The target is an accessory factor UbiK family protein from Teredinibacter.

Target sequence: MIDQLAKQLFNDINHKFSSLSGNTDTDASASQLRVIIESALKKLNLVTREEFDTQQAVLLRTREKLDALEKTLAQFEKEHASKG

Starting minibinder: LRRLRRRLRRLRRMMDRLERAFAEFERRYFEGGNPPEGLPEADYQGDELERLVRALRELDRAIDELAREVRRARREEREEEEEDNN

A model of the two together, with the target as the first chain:
């Protein structure tokens, strides 16, 4: 199975490079190569840096929500204590 | 109110642990001048991140639930104040 996936990936890369050999736009070639590599990494269950960075951004937003909730609860505790 | 604070404290501990786990994942798989010897197992790396992401979603959901409970408790206490003043 992994051997067959590796052959598939190699064929996909070769096909895309053959299509791009007449193209002088290196930015377009890099984008296409990146898509091929990301697809292959998903088939092998590997993680790209971009996938990790996306989740790290979610982690940061979740921490911000927790900090906001901390402030809200602290304010509520002050309101409750002032009733004493 | 003490129950709400205890739950928040638990979620804060989970958040700290999860942040540490994400940082360790980054160090292990993306940083450092000396990657681990041998090939990282594909199932191992993807499974580890998937577990972290699932824990993050559960934590995010639990934070939203607690936020709703805090808002509800605060509203109920304000309504009690209004009744006492009438």

The structures and effects described here came from a predictive model rather than measurement, and real binding may differ.

## Trial 1: Leu49 and Glu50

The predicted binding outcome for leucine 49 to phenylalanine plus glutamate 50 to arginine, compared with the starting design, was a gain. In the binder's second helix, Leu49 had touched only the target's Val47, whereas the larger ring also reached Phe52 and Gln55. Arg50 hydrogen-bonded to target Asn45, where glutamate had lacked a steady partner. Either change could have helped, and both entered the baseline, the best design so far.

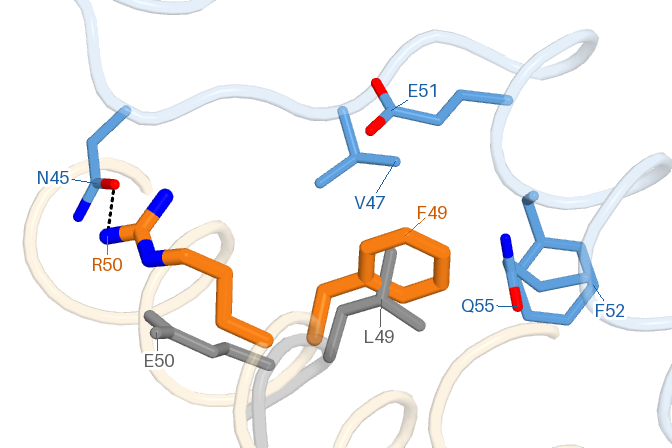
Leucine 49 to phenylalanine and glutamate 50 to arginine near target Asn45, Val47, Phe52 and Gln55, with old side chains gray, new ones orange and target residues blue. In every panel, a dashed line is a polar contact in that particular model; only those that persist from model to model count as bonds in the text.

## Trial 2: Glu81

With glutamate 81 changed to aspartate, the binder's predicted hold on the target stayed about the same. Near the end of the second helix, the shorter acid still formed a salt bridge with target Lys83, suggesting that the extra reach was unnecessary. The baseline kept glutamate.

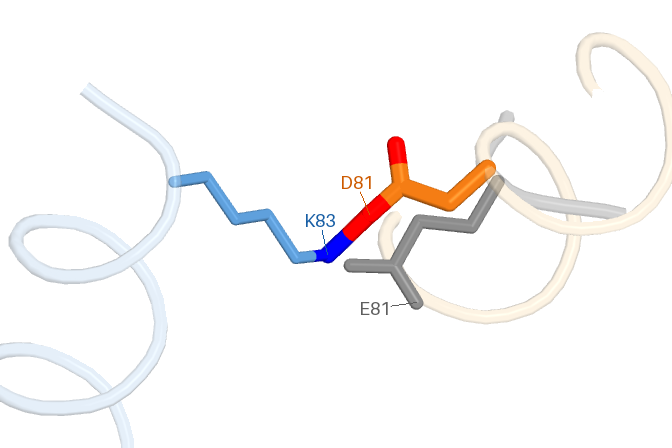
Glutamate 81 to aspartate beside target Lys83.

## Trial 3: Phe25 and Phe49

The variant combining phenylalanine 25 to tryptophan with phenylalanine 49 to glycine was predicted to bind worse and was dropped. Trp25, in the first helix, retained the contacts with target Val47 and Phe52. Gly49 lost its hold on those residues and Gln55, while the binder's Phe22 slipped off Phe52. Removing a ring from this hydrophobic cluster plausibly hurt, though tryptophan's bulk may have contributed.

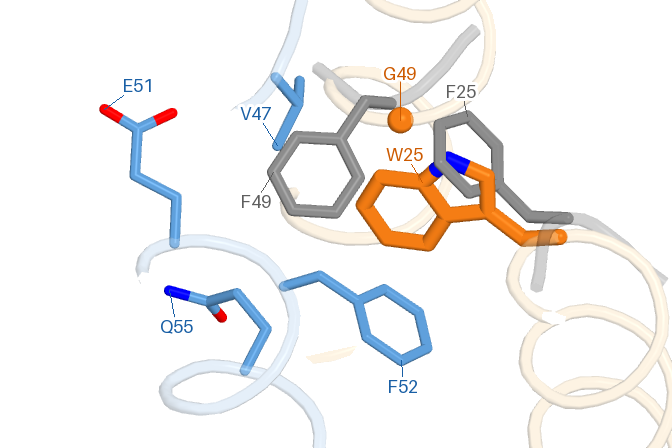
Phenylalanine 25 to tryptophan and phenylalanine 49 to glycine near target Val47, Phe52 and Gln55.

## Trial 4: Leu8 and Arg74

Against the baseline, leucine 8 to valine with arginine 74 to tyrosine was a predicted wash, and neither was kept. In the first helix, valine still nestled against target Leu69, Glu70 and Leu73. In the second, tyrosine stayed against target Phe76 and replaced arginine's salt bridge to Glu79 with a hydrogen bond. Each apparently did enough of its predecessor's job.

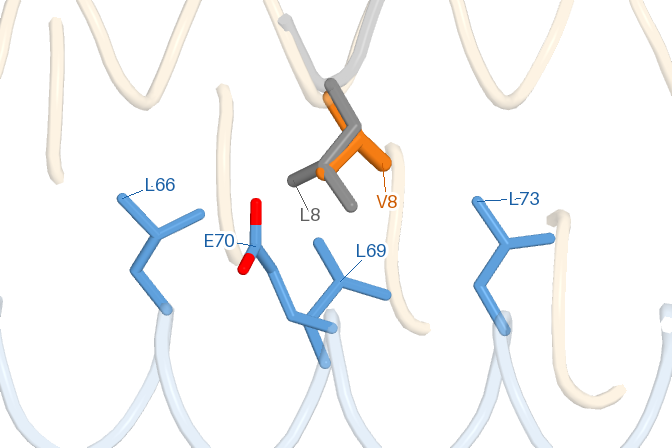
Leucine 8 to valine beside target Leu66, Leu69, Glu70 and Leu73.

## Trial 5: Leu18 and Asp64

When leucine 18 to isoleucine and aspartate 64 to alanine were present, the modelled grip held steady. Isoleucine only grazed target Leu59, which leucine had rested against, and alanine gave up the second helix's salt bridge from position 64 to target Lys65. Neither contact seemed essential, and the baseline stood.

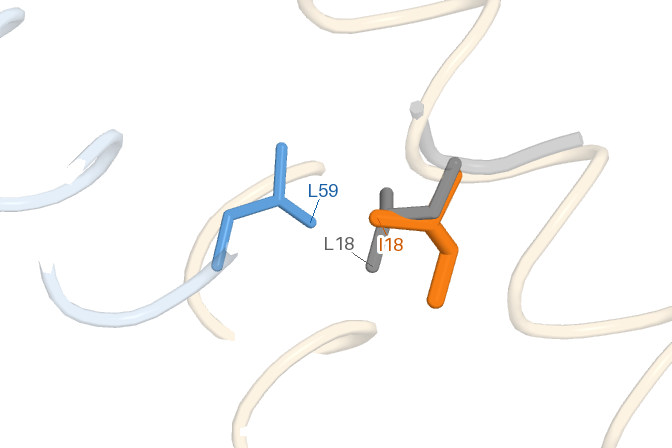
Leucine 18 to isoleucine beside target Leu59.

## Trial 6: Asp16 and Phe22

The predicted verdict on aspartate 16 to glutamine with phenylalanine 22 to proline was unfavorable, and the pair was discarded. Gln16 lost the salt bridge to target Arg63. Pro22 still touched target Phe52 and Leu59, trading Gln55 for Gln56, but the binder's Leu18 left Leu59, and its Glu26 and Gln45 lost hydrogen bonds to the target. Proline lacks the backbone NH a helix relies on, so it may have distorted the first helix, although its effect was not isolated.

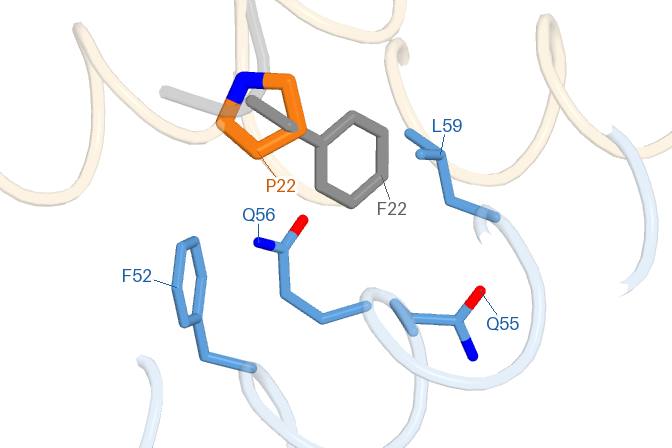
Phenylalanine 22 to proline near target Phe52, Gln55, Gln56 and Leu59.

## Trial 7: Leu1

Leucine 1 to methionine brought a predicted gain over the baseline and was carried forward. At the binder's N-terminal tip, methionine lay against target Phe76, Glu77 and His80, just as leucine had. The binder's own Glu77 also settled against His80. A more flexible side chain may have fitted better, but such similar contacts did not really explain the result.

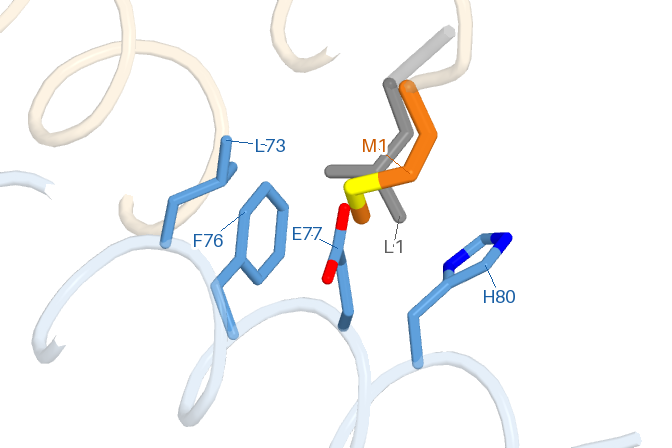
Leucine 1 to methionine near target Leu73, Phe76, Glu77 and His80.

## Trial 8: Glu26

With glutamate 26 changed to phenylalanine, the expected hold neither tightened nor loosened. This first-helix glutamate had formed a salt bridge with target Arg49 and a hydrogen bond with Gln56, while touching Phe52. The ring lay against Arg49 and Phe52 instead, perhaps repaying the lost polar bonds through packing. Glutamate stayed.

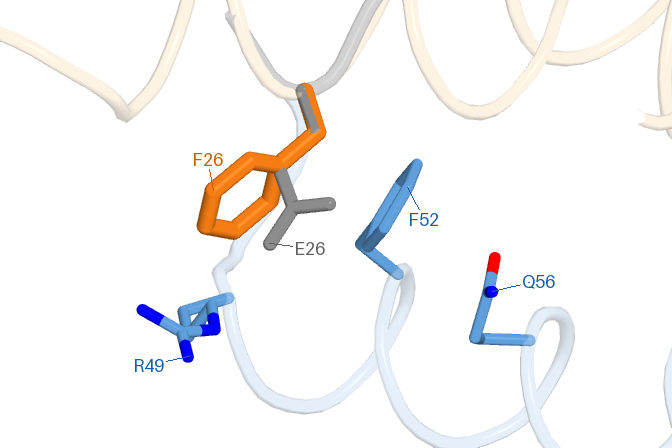
Glutamate 26 to phenylalanine near target Arg49, Phe52 and Gln56.

## Trial 9: Phe22 and Gln45

The variant carrying phenylalanine 22 to threonine and glutamine 45 to phenylalanine was judged neutral for predicted binding and set aside. Thr22 kept target Phe52 and Leu59 but missed Gln55. Phe45, in the second helix, lost glutamine's packing on the target loop and its hydrogen bond to the Val47 backbone. The binder's Tyr29 picked up a bond to that backbone, possibly compensating.

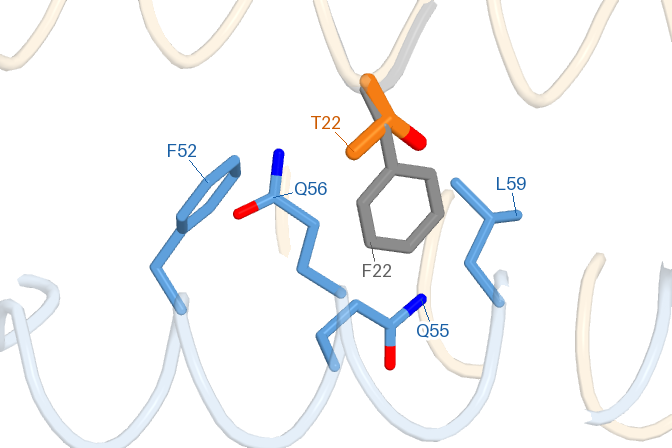
Phenylalanine 22 to threonine near target Phe52, Gln55, Gln56 and Leu59.

## Trial 10: Gly46

For glycine 46 to isoleucine, the computed binding outcome was a draw with the baseline. Early in the second helix, glycine had made a backbone-to-backbone hydrogen bond with target Asn45. Isoleucine merely brushed Asn45 and Val47, and the binder's Asp43 also lost its bond to Asn45. These loop contacts appeared dispensable, but the added bulk earned no place in the design.

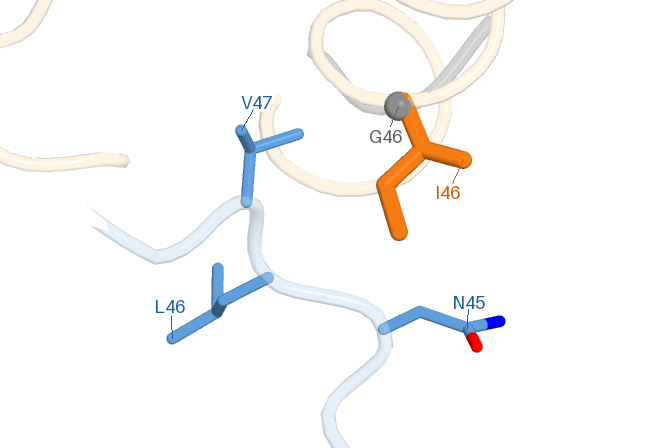
Isoleucine replacing glycine 46 near target Asn45, Leu46 and Val47.

## Trial 11: Glu77

Once the binder's glutamate 77 became aspartate, its modelled grip remained much as before. Late in the second helix, aspartate preserved the packing on target Phe76, the hydrogen bond to His80 and the salt bridge to Lys83. Either acid seemed to suit this spot, and the baseline was unchanged.

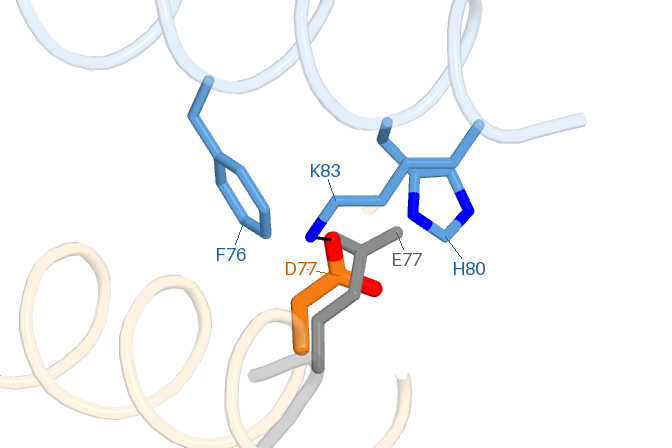
Glutamate 77 to aspartate near target Phe76, His80 and Lys83.

## Trial 12: Glu19 and Glu81

Glutamate 19 to asparagine with glutamate 81 to lysine was rated inconsequential for predicted binding and was not adopted. Asn19 barely reached target Leu59 and Arg63, and the salt bridges to Arg63 from binder positions 19 and 16 disappeared. Lys81 still touched target Lys83 but could not pair with its like charge. Such bridges may have been worth little because water competes for exposed charges.

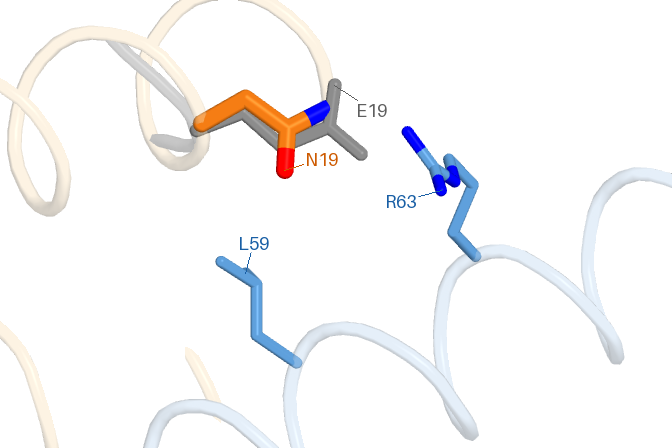
Glutamate 19 to asparagine beside target Leu59 and Arg63.

## Trial 13: Phe22 and Phe30

The predicted result of phenylalanine 22 to valine plus phenylalanine 30 to methionine was a tie, leaving the baseline in place. Both first-helix replacements stayed against target Phe52, with Val22 losing Gln55 and Met30 losing Thr48. Nonaromatic side chains evidently sufficed here. Since both valine and threonine had been tolerated at 22, backbone strain looked a likelier explanation for the proline variant's setback than the missing ring.

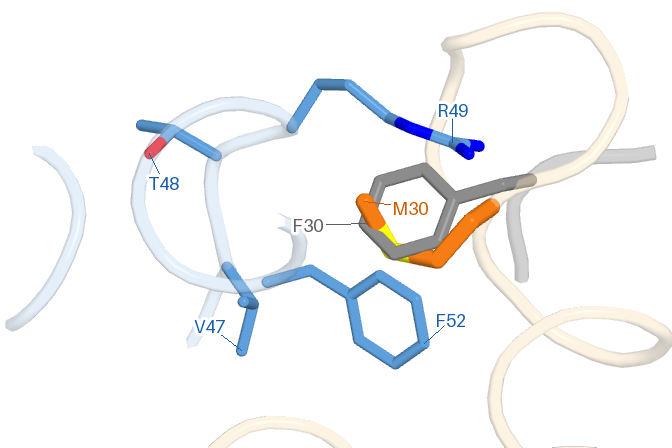
Phenylalanine 30 to methionine near target Val47, Thr48, Arg49 and Phe52.

## Trial 14: Met15

With methionine 15 changed to tryptophan, the binder was expected to hold on about as firmly. Midway along the first helix, tryptophan covered the same target residues, Leu59, Thr62, Arg63 and Leu66, and added hydrogen bonds to Thr62 and the Leu59 backbone. However, the binder's Arg12 and Glu19 lost their salt bridges, and its Leu56 left Thr62. Accommodating the ring may have cost what it gained, so methionine remained.

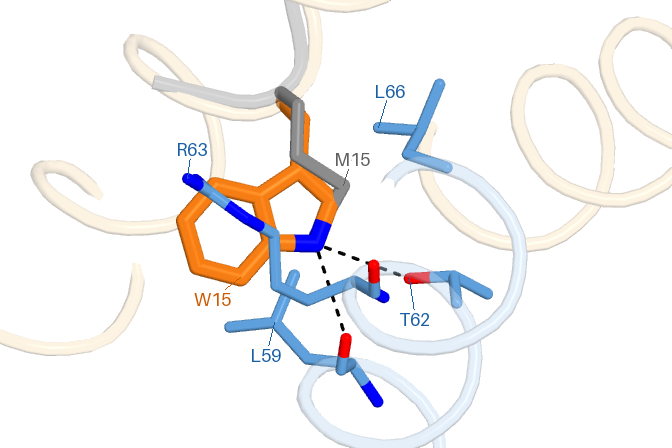
Methionine 15 to tryptophan near target Leu59, Thr62, Arg63 and Leu66.

## Trial 15: Leu39

The computed verdict on leucine 39 to methionine was neutral. This position lay in the loop between the binder's helices, where neither side chain made lasting contact with the target. The mutation presumably had little to act on and was left out.

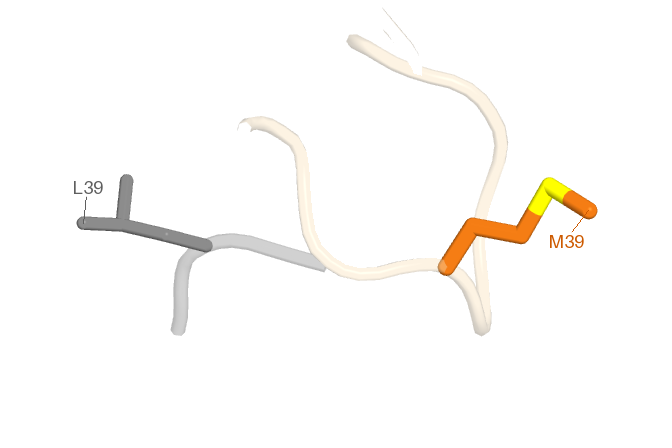
Leucine 39 to methionine, with the old binder overlaid on the new pose and no target residue close enough to draw.

## Trial 16: Met1 and Gln45

Compared with the baseline, methionine 1 to serine with glutamine 45 to alanine came out even in predicted binding and was not retained. Serine abandoned target Phe76 and His80 and only skimmed Glu77. Alanine lost the hydrogen bond to the target's Val47 backbone, while the binder's Asp47 gained a backbone bond to Asn45. This tolerance cautioned against attributing methionine's earlier gain to packing alone.

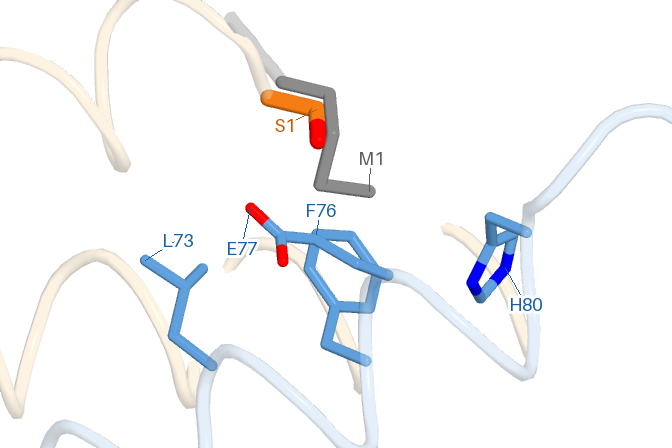
Methionine 1 to serine near target Leu73, Phe76, Glu77 and His80.

## Trial 17: Ala42

Changing alanine 42 to glutamate left the predicted hold essentially intact. At the start of the second helix, alanine had only lightly touched target Leu44, Asn45 and Leu46, and glutamate found no steady partner. There was probably little to lose at this edge, and alanine stayed.

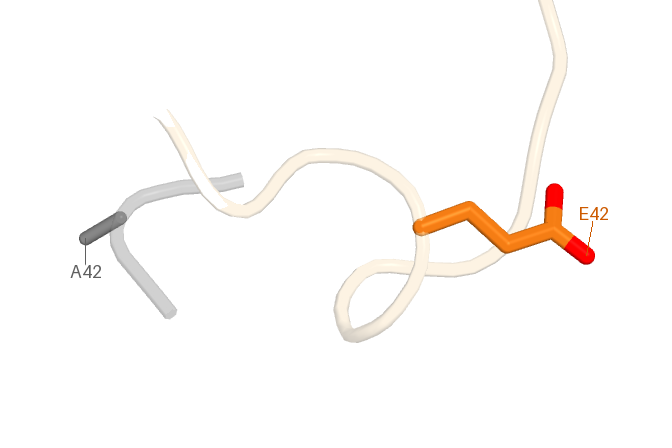
Alanine 42 to glutamate, with the old binder overlaid on the new pose and no target residue near enough to show.

## Trial 18: Leu56 and Glu77

The variant with leucine 56 to proline and glutamate 77 to asparagine was predicted to bind more weakly and was rejected. Pro56 kept target Val58 and Leu59 but lost Thr62. Asn77 retained only target Phe76, forfeiting the bonds to His80 and Lys83. The binder's Phe25 and Gln45 also stopped packing against target Val47. Proline may have bent the second helix, though the lost charge could share responsibility.

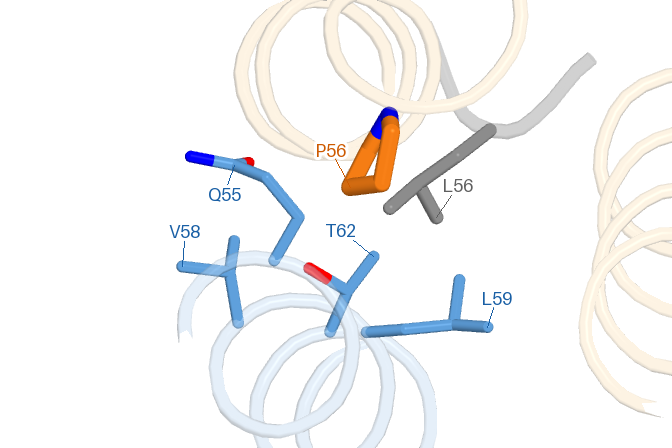
Leucine 56 to proline near target Gln55, Val58, Leu59 and Thr62.

## What the predictions favor

The best design carried leucine 1 to methionine, leucine 49 to phenylalanine and glutamate 50 to arginine. It had a confidently modelled interface and was predicted to bind far better than the start.

Final sequence: MRRLRRRLRRLRRMMDRLERAFAEFERRYFEGGNPPEGLPEADYQGDEFRRLVRALRELDRAIDELAREVRRARREEREEEEEDNN

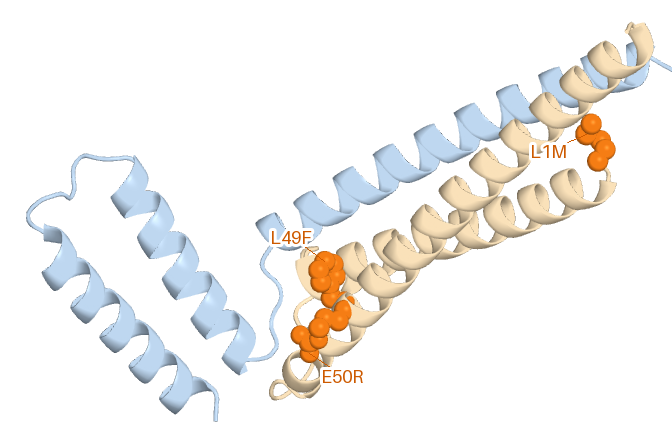
The final complex, with the target pale blue, the binder pale orange and side chains differing from the start as orange spheres.

The predictions favored two unbroken helices laying hydrophobic side chains along the target. Binder positions 22, 25, 30 and 49 gathered around the target's Val47 and Phe52, with phenylalanine at 49 and arginine at 50 preferred as a pair. Positions 22 and 30 accepted smaller residues. Further along, the binder's Met15, Leu56, Ile63, Leu8 and Val70 covered the target's stripe of Leu59, Leu66, Leu69 and Leu73, while methionine was preferred over leucine at position 1, beside target Phe76.

Binder acids complemented the target's Arg49, Arg63, Lys65 and Lys83, but several of these salt bridges proved expendable in the model, and extra bulk at 15 or 46 brought no predicted benefit. The combinations to avoid put proline at 22 or 56 while removing an acid, or glycine at 49 alongside tryptophan at 25. Taken together, the predictions favored preserving both helices and filling the hydrophobic patch at target Val47 and Phe52.